The starting design was a 67-residue helical minibinder set against a bacterial DNA (cytosine-5-)-methyltransferase. Its third helix lay across an aromatic patch on the target and the loop beside it, while its first helix reached the end of the target chain shown. All structures and outcomes here were computed, and no binding was measured experimentally.

Target sequence: MKLKFLDLFAGAGGLSEGFVRAGFCPVAHVEADQAACFTLRTRMAYHWLKSEGRAEQYNDYLYRKISRSELYSLVPDRPINSVINAEISKDSLPEIFIKTDELLDGDKLDLIIGGPPCQAYSIVGRSRDKNRMRGDSRNYLYVYYAEFLKHYRPSFFVFENVTGLLSAKDEDVIFISTI

Starting binder: NVKENLKKLQEIYKEFVEELKKVPPEEFDAVQERWFNRMKKIAKKAGVSPEELQFMMNVVVEVLLDR

Backbone model:
Amino acid sequence: MKLKFLDLFAGAGGLSEGFVRAGFCPVAHVEADQAACFTLRTRMAYHWLKSEGRAEQYNDYLYRKISRSELYSLVPDRPINSVINAEISKDSLPEIFIKTDELLDGDKLDLIIGGPPCQAYSIVGRSRDKNRMRGDSRNYLYVYYAEFLKHYRPSFFVFENVTGLLSAKDEDVIFISTI
Amino acid sequence: NVKENLKKLQEIYKEFVEELKKVPPEEFDAVQERWFNRMKKIAKKAGVSPEELQFMMNVVVEVLLDR
Repeated sequence: MKLKFLDLFAGAGGLSEGFVRAGFCPVAHVEADQAACFTLRTRMAYHWLKSEGRAEQYNDYLYRKISRSELYSLVPDRPINSVINAEISKDSLPEIFIKTDELLDGDKLDLIIGGPPCQAYSIVGRSRDKNRMRGDSRNYLYVYYAEFLKHYRPSFFVFENVTGLLSAKDEDVIFISTI
Repeated sequence: NVKENLKKLQEIYKEFVEELKKVPPEEFDAVQERWFNRMKKIAKKAGVSPEELQFMMNVVVEVLLDR
């Protein structure tokens, strides 16, 4: 049985592809950017078609013989719908959990990967303005990242450093932690 | 060298998490501040900004406060 992962702030799927190639099973990808979500869905379509021995149908898409819509029609809904186009926030979190729980179908989530873009980071430690941070529309994304860890209790989580080095080698720099 | 520094950072981060598990929640903020000051130089050498380090530390503190 393959170990299962959730990719938060997935982008176009660069980190996820490394884990898929390493034999991990993506349960869901959460990404706010619509264009990135289409890239992620196309990757999921490819992986499903390849697993069925139908990779040449993906090549038809690459060489523009079929449209993206036609490509997705060749693939079950579940790989396509496992890409959740959402901005992670207080308001969206319950729906993201519901969709992810449905995709998990009672299985354990072994791993959470990903990290927010660098623009979302702050030097401000948690001790400053804790009550405002929890109730304010100016939420720090670490609160929501922590909600995923609390809800799913994965064995591991991986925080991606957003650097150019991640694309260079199989042993790219990845911060791995346990609780 | 960056890879070696990241490995060191991960080891020190693990010690931080283990200390949080041993102290009462009222001490978490003080513990976080002390360990942040210890780790920020090695984090920079490992290619991890102080902001990224703080994010990772904030996440674990949030998780452990709910215990």

Each mutant was compared with the parent sequence, the best design up to that point. All substitutions were in the binder.

## Mutant 1

With Gln10Leu, Glu62Gln and Arg67Tyr together, the modelled interface deteriorated sharply. Leu10 lost glutamine's contact with target Phe175 and its hydrogen bond to the target's Ile176 backbone. Gln62 gave up a salt bridge to target Arg126, while Tyr67 settled against target Ile179. The lost polar contacts may have contributed, but no single substitution could be blamed.

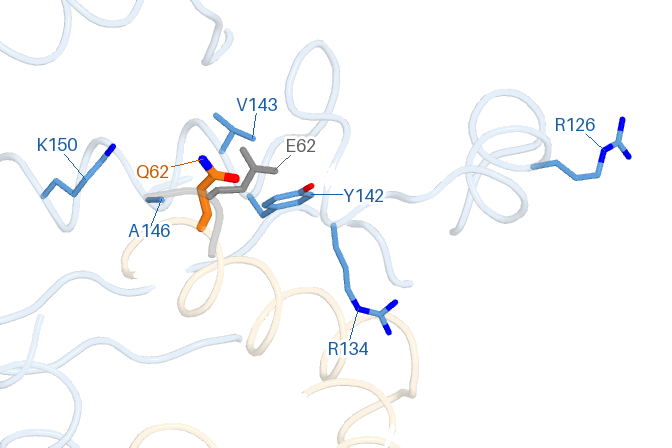
Glu62Gln near target Arg126, Tyr142 and Ala146, with the old side chain gray, the new one orange and target residues blue. Only one of the repeated predictions is pictured each time, with dashes for its possible hydrogen bonds; some don't hold up in repeat predictions, and the text doesn't count them.

## Mutant 2

Asp29Val, Asn58Phe and Leu64Tyr made the modelled interface deteriorate. Two links to target Arg126 disappeared: the salt bridge from Asp29 and the backbone hydrogen bond from Asn58, neither of which a hydrophobic side chain can make. Phe58 still met target Tyr142, and position 64 stayed peripheral. The individual effects were not separable.

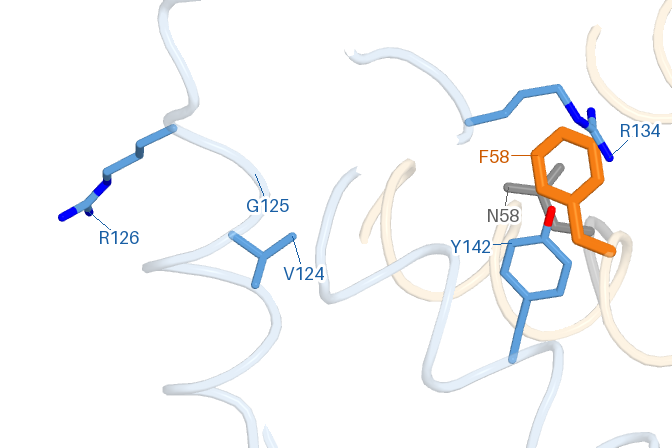
Asn58Phe with target Gly125, Arg126 and Tyr142.

## Mutant 3

Tyr13Phe left the modelled interface essentially unchanged. Tyrosine had rested against target Phe175, whereas phenylalanine found no consistent partner, suggesting that this contact contributed little.

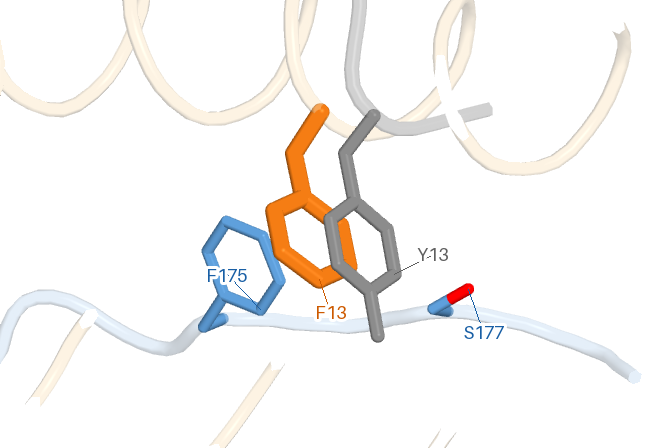
Tyr13Phe beside target Phe175 and Ser177.

## Mutant 4

The modelled interface deteriorated with Phe55Leu. In helix 3, the ring had nestled among the target's Pro116, Tyr121, Leu141, Tyr142, Tyr145 and Phe159. Leucine retained only Pro116 and Tyr142 of these. Though also hydrophobic, it was probably too small to fill this aromatic pocket.

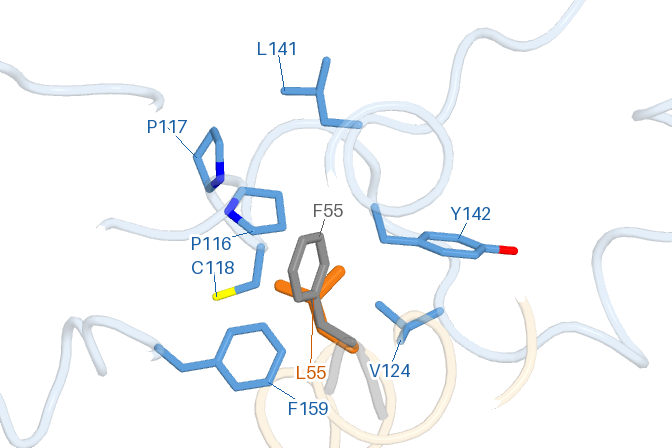
Phe55Leu among target Pro116, Leu141, Tyr142 and Phe159.

## Mutant 5

When Val48Leu, Glu51Phe and Glu62Ala were combined, the modelled interface deteriorated. The binder shifted, and both Ala62 and binder Asp29 were left without salt bridges to target Arg126. Phe51 kept target Tyr121 but traded target Ser122 and Ile123 for Gly125, while loop position 48 still only grazed the target. Any of the three could have caused the shift.

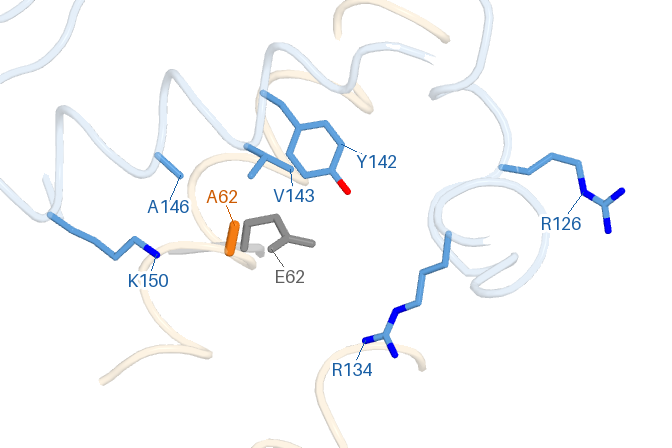
Glu62Ala near target Arg126, Tyr142 and Ala146.

## Mutant 6

Glu62Tyr produced no appreciable change in the modelled interface. The salt bridge to target Arg126 went, but the ring lay along the target helix from Tyr142 to Lys150 and hydrogen-bonded to its Glu147. These contacts may have compensated, so a negative charge here was evidently not required.

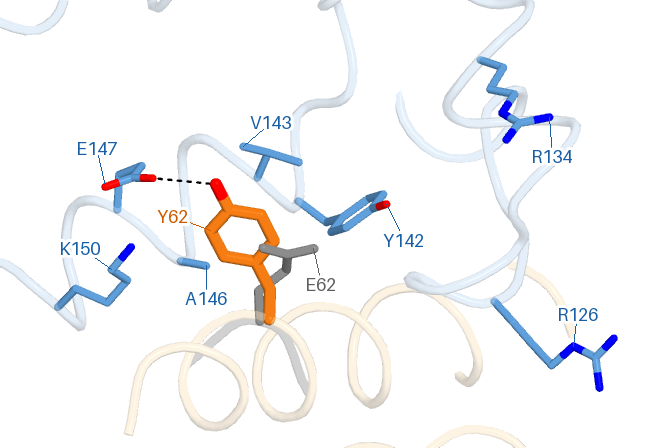
Glu62Tyr with target Arg126, Tyr142, Glu147 and Lys150.

## Mutant 7

After Arg67Lys, the modelled interface held steady. The binder's last residue exchanged a glancing contact with target Ile179 for a backbone hydrogen bond to target Lys150. The charge was conserved, and either side chain seemed acceptable at this edge.

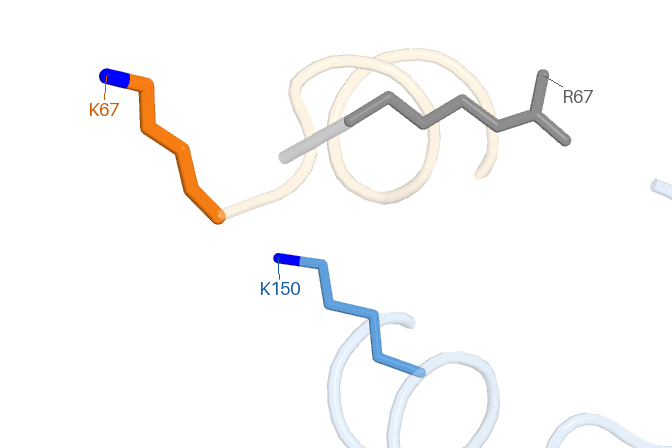
Arg67Lys near target Lys150, with the old binder laid onto the new pose.

## Mutant 8

Asp66Leu caused the modelled interface to deteriorate. Aspartate had sat against target Lys150, whereas leucine touched target Ala146 and reached that lysine through a backbone hydrogen bond. Removing a negative charge beside a positive one was a plausible cost, although the parent showed no salt bridge there.

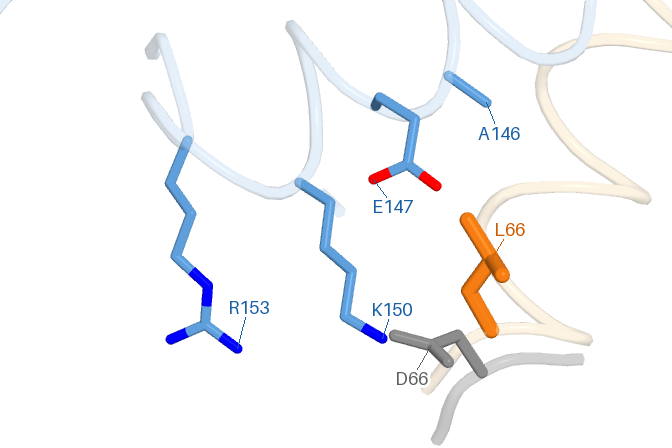
Asp66Leu near target Ala146, Glu147, Lys150 and Arg153.

## Mutant 9

With Asn58His, the modelled interface stayed about level. Histidine kept target Tyr142 but lost the hydrogen bond to the target's Arg126 backbone, and binder Asp29 lost its salt bridge too. The same links had vanished in mutant 2, so their loss alone probably did not explain that result.

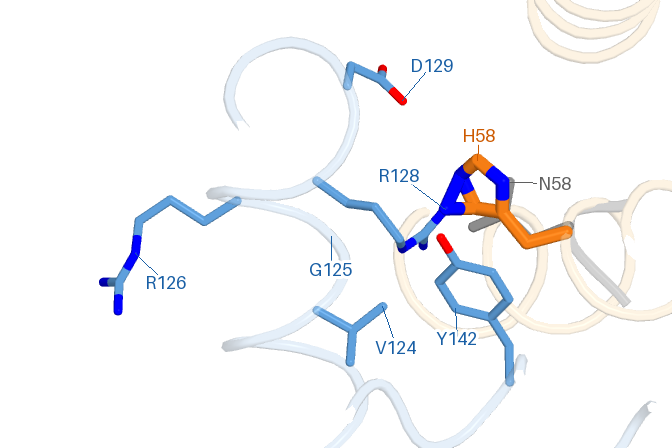
Asn58His beside target Gly125, Arg126 and Tyr142.

## Mutant 10

Leu64Lys made little difference to the modelled interface. Both side chains merely brushed target Ile179, which likely left room for a charge at this end of helix 3.

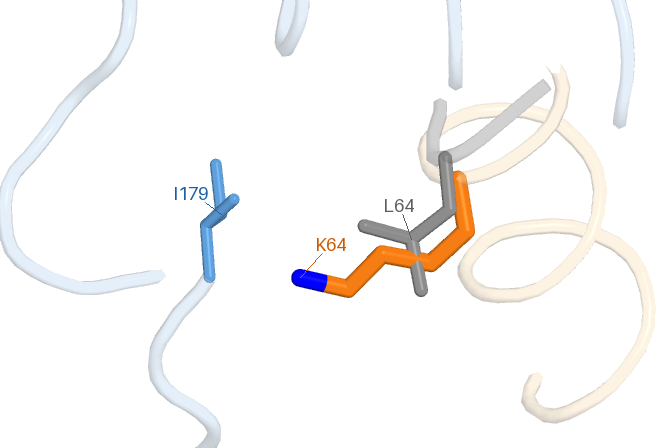
Leu64Lys near target Ile179.

## Mutant 11

With Tyr13Phe, Lys14Asn and Met56Phe, the modelled interface improved, and this became the parent sequence. Methionine had touched target Phe159 and Phe175, while Phe56 sat among target Tyr145, Phe157 and Phe159, natural company for a ring. Phe13 now met target Phe159 and Ile176, and Asn14 came within reach of the target's Phe175 to Ser177 stretch. Tyr13Phe had been neutral alone, so the gain presumably needed at least one of the other substitutions.

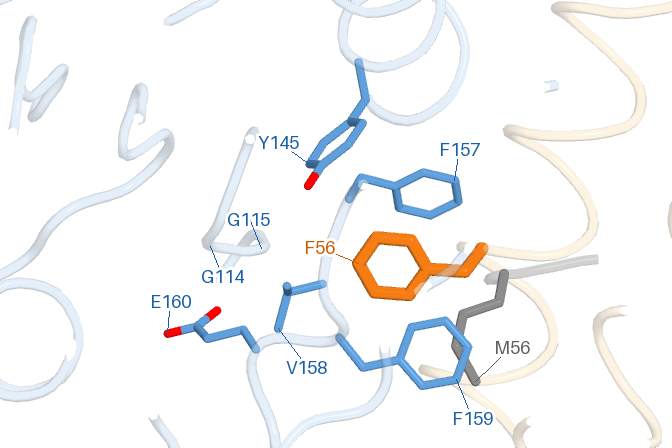
Met56Phe among target Tyr145, Phe157 and Phe159.

## Mutant 12

Glu52Lys improved the modelled interface and was carried forward. Glutamate had touched only target Tyr121. Lysine kept that contact, lay against target Phe159, hydrogen-bonded to its backbone and formed a salt bridge with target Glu160. Its hydrocarbon stem and positive tip appeared well matched to an aromatic surface bordered by an acid.

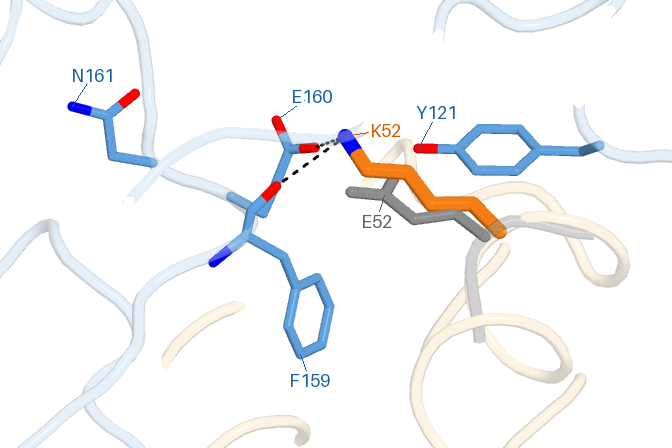
Glu52Lys with target Tyr121, Phe159 and Glu160.

## Mutant 13

The modelled interface improved with Gln10Phe, which joined the parent sequence. In the preceding parent, glutamine had leaned on target Ile174. The ring reached into a hydrophobic cluster of target Val158, Phe159, Val162, Ile174, Phe175 and Ile176, probably anchoring helix 1. Binder Asn14 also gained a hydrogen bond to the target's Ser177 backbone. Leucine had found no such seat in mutant 1, though its surroundings differed.

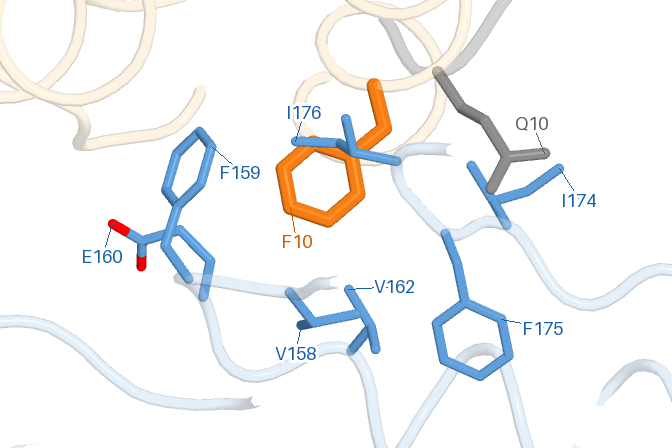
Gln10Phe among target Val158, Phe159, Val162, Ile174 and Ile176.

## Mutant 14

Lys3Gln left the modelled interface much as it was, and was not kept. Glutamine rested on target Leu165, which lysine had only skimmed, and binder Asp66 gained a salt bridge to target Lys150. Why these additions brought no benefit was unclear.

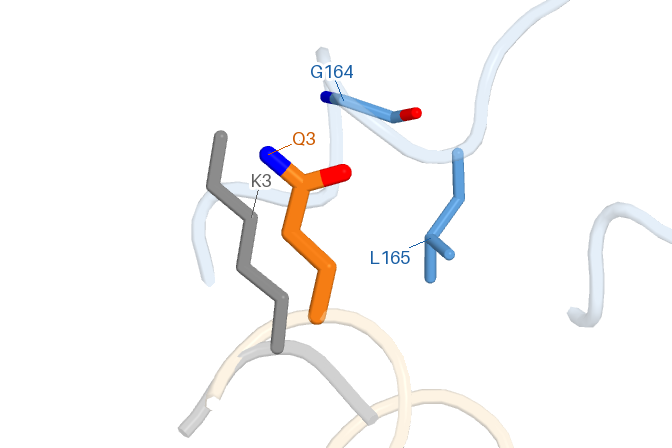
Lys3Gln beside target Gly164 and Leu165.

## Mutant 15

Under Leu6Phe, Lys52Arg and Phe56Arg, the modelled interface deteriorated severely. Both arginines formed salt bridges with target Glu160, but position 52 lost target Tyr121 and Phe159, and position 56 lost target Tyr121 and Tyr145. Phe6 found new neighbours, yet the binder moved and its Phe10 left target Val158 and Phe159. Putting a charge into the aromatic patch was a likely cost, though it was not tested alone.

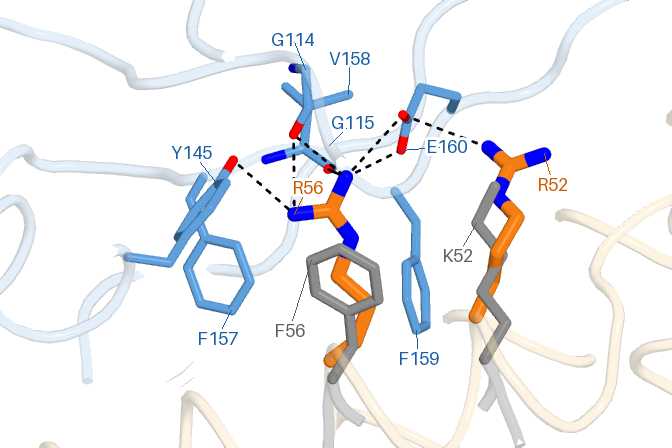
Phe56Arg and Lys52Arg near target Tyr145, Phe159 and Glu160.

## Mutant 16

Phe55Leu, now made in the updated parent sequence, caused the modelled interface to deteriorate drastically. The ring had been surrounded by target Pro116, Tyr121, Leu141, Tyr142 and Tyr145. With leucine the binder could not be placed reliably, so its contacts could not be interpreted. The accumulated substitutions apparently had not lessened the reliance on Phe55.

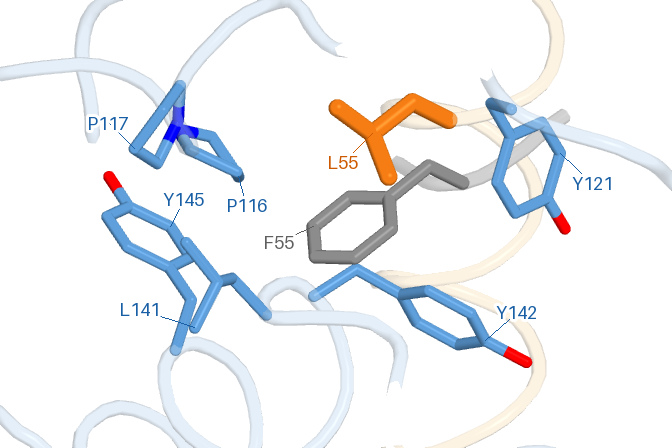
Phe55Leu with target Pro116, Tyr121, Leu141, Tyr142 and Tyr145.

## Mutant 17

On making Phe56Trp, the modelled interface deteriorated. Tryptophan kept target Tyr121, Tyr145 and Phe159, added target Gly115 and Phe157, and hydrogen-bonded to that Tyr121. However, binder Phe55 lost target Tyr145, suggesting that the larger ring disturbed its neighbour's fit.

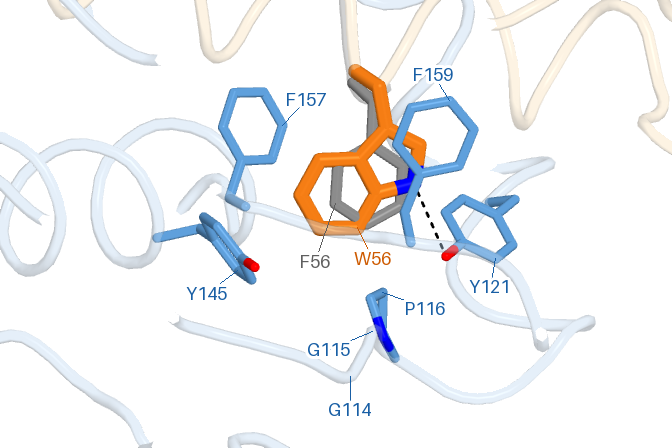
Phe56Trp among target Gly115, Tyr121, Tyr145, Phe157 and Phe159.

## The resulting design

The best design was mutant 13, carrying Gln10Phe, Tyr13Phe, Lys14Asn, Glu52Lys and Met56Phe. Its modelled interface was greatly improved over the start and was predicted with confidence.

Final binder: NVKENLKKLFEIFNEFVEELKKVPPEEFDAVQERWFNRMKKIAKKAGVSPEKLQFFMNVVVEVLLDR

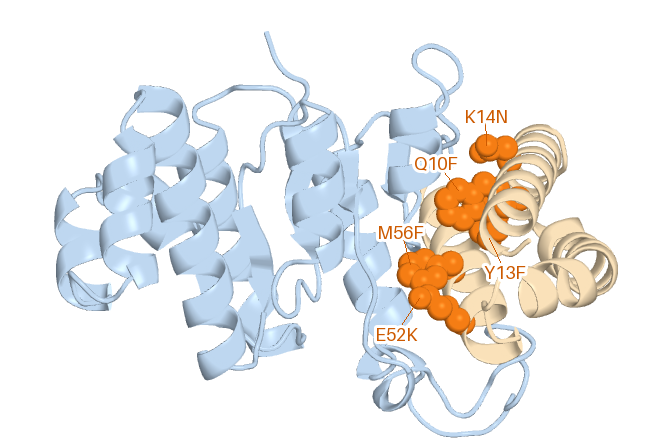
The whole final complex, with the target pale blue, the binder pale orange and the side chains that differ from the start as orange spheres.

The predictions favored a hydrophobic core built on binder phenylalanines. Phe55 filled the target pocket around Pro116, Tyr142 and Tyr145, Phe56 sat beside it against target Tyr145 and Phe159, and Phe10 occupied the target cluster around Val158 and Ile176. Binder Val59 and Val63 extended this surface along the target helix bearing Ala146.

At the rim, they favored lysine at binder position 52, facing target Glu160, and aspartate over leucine at 66, near target Lys150. Binder positions 3, 58, 62, 64 and 67 each tolerated a single substitution without gain, and individual links to target Arg126 appeared dispensable. The changes to avoid were shrinking Phe55 to leucine, enlarging Phe56 to tryptophan and, less certainly, trading core aromatic contacts for salt bridges.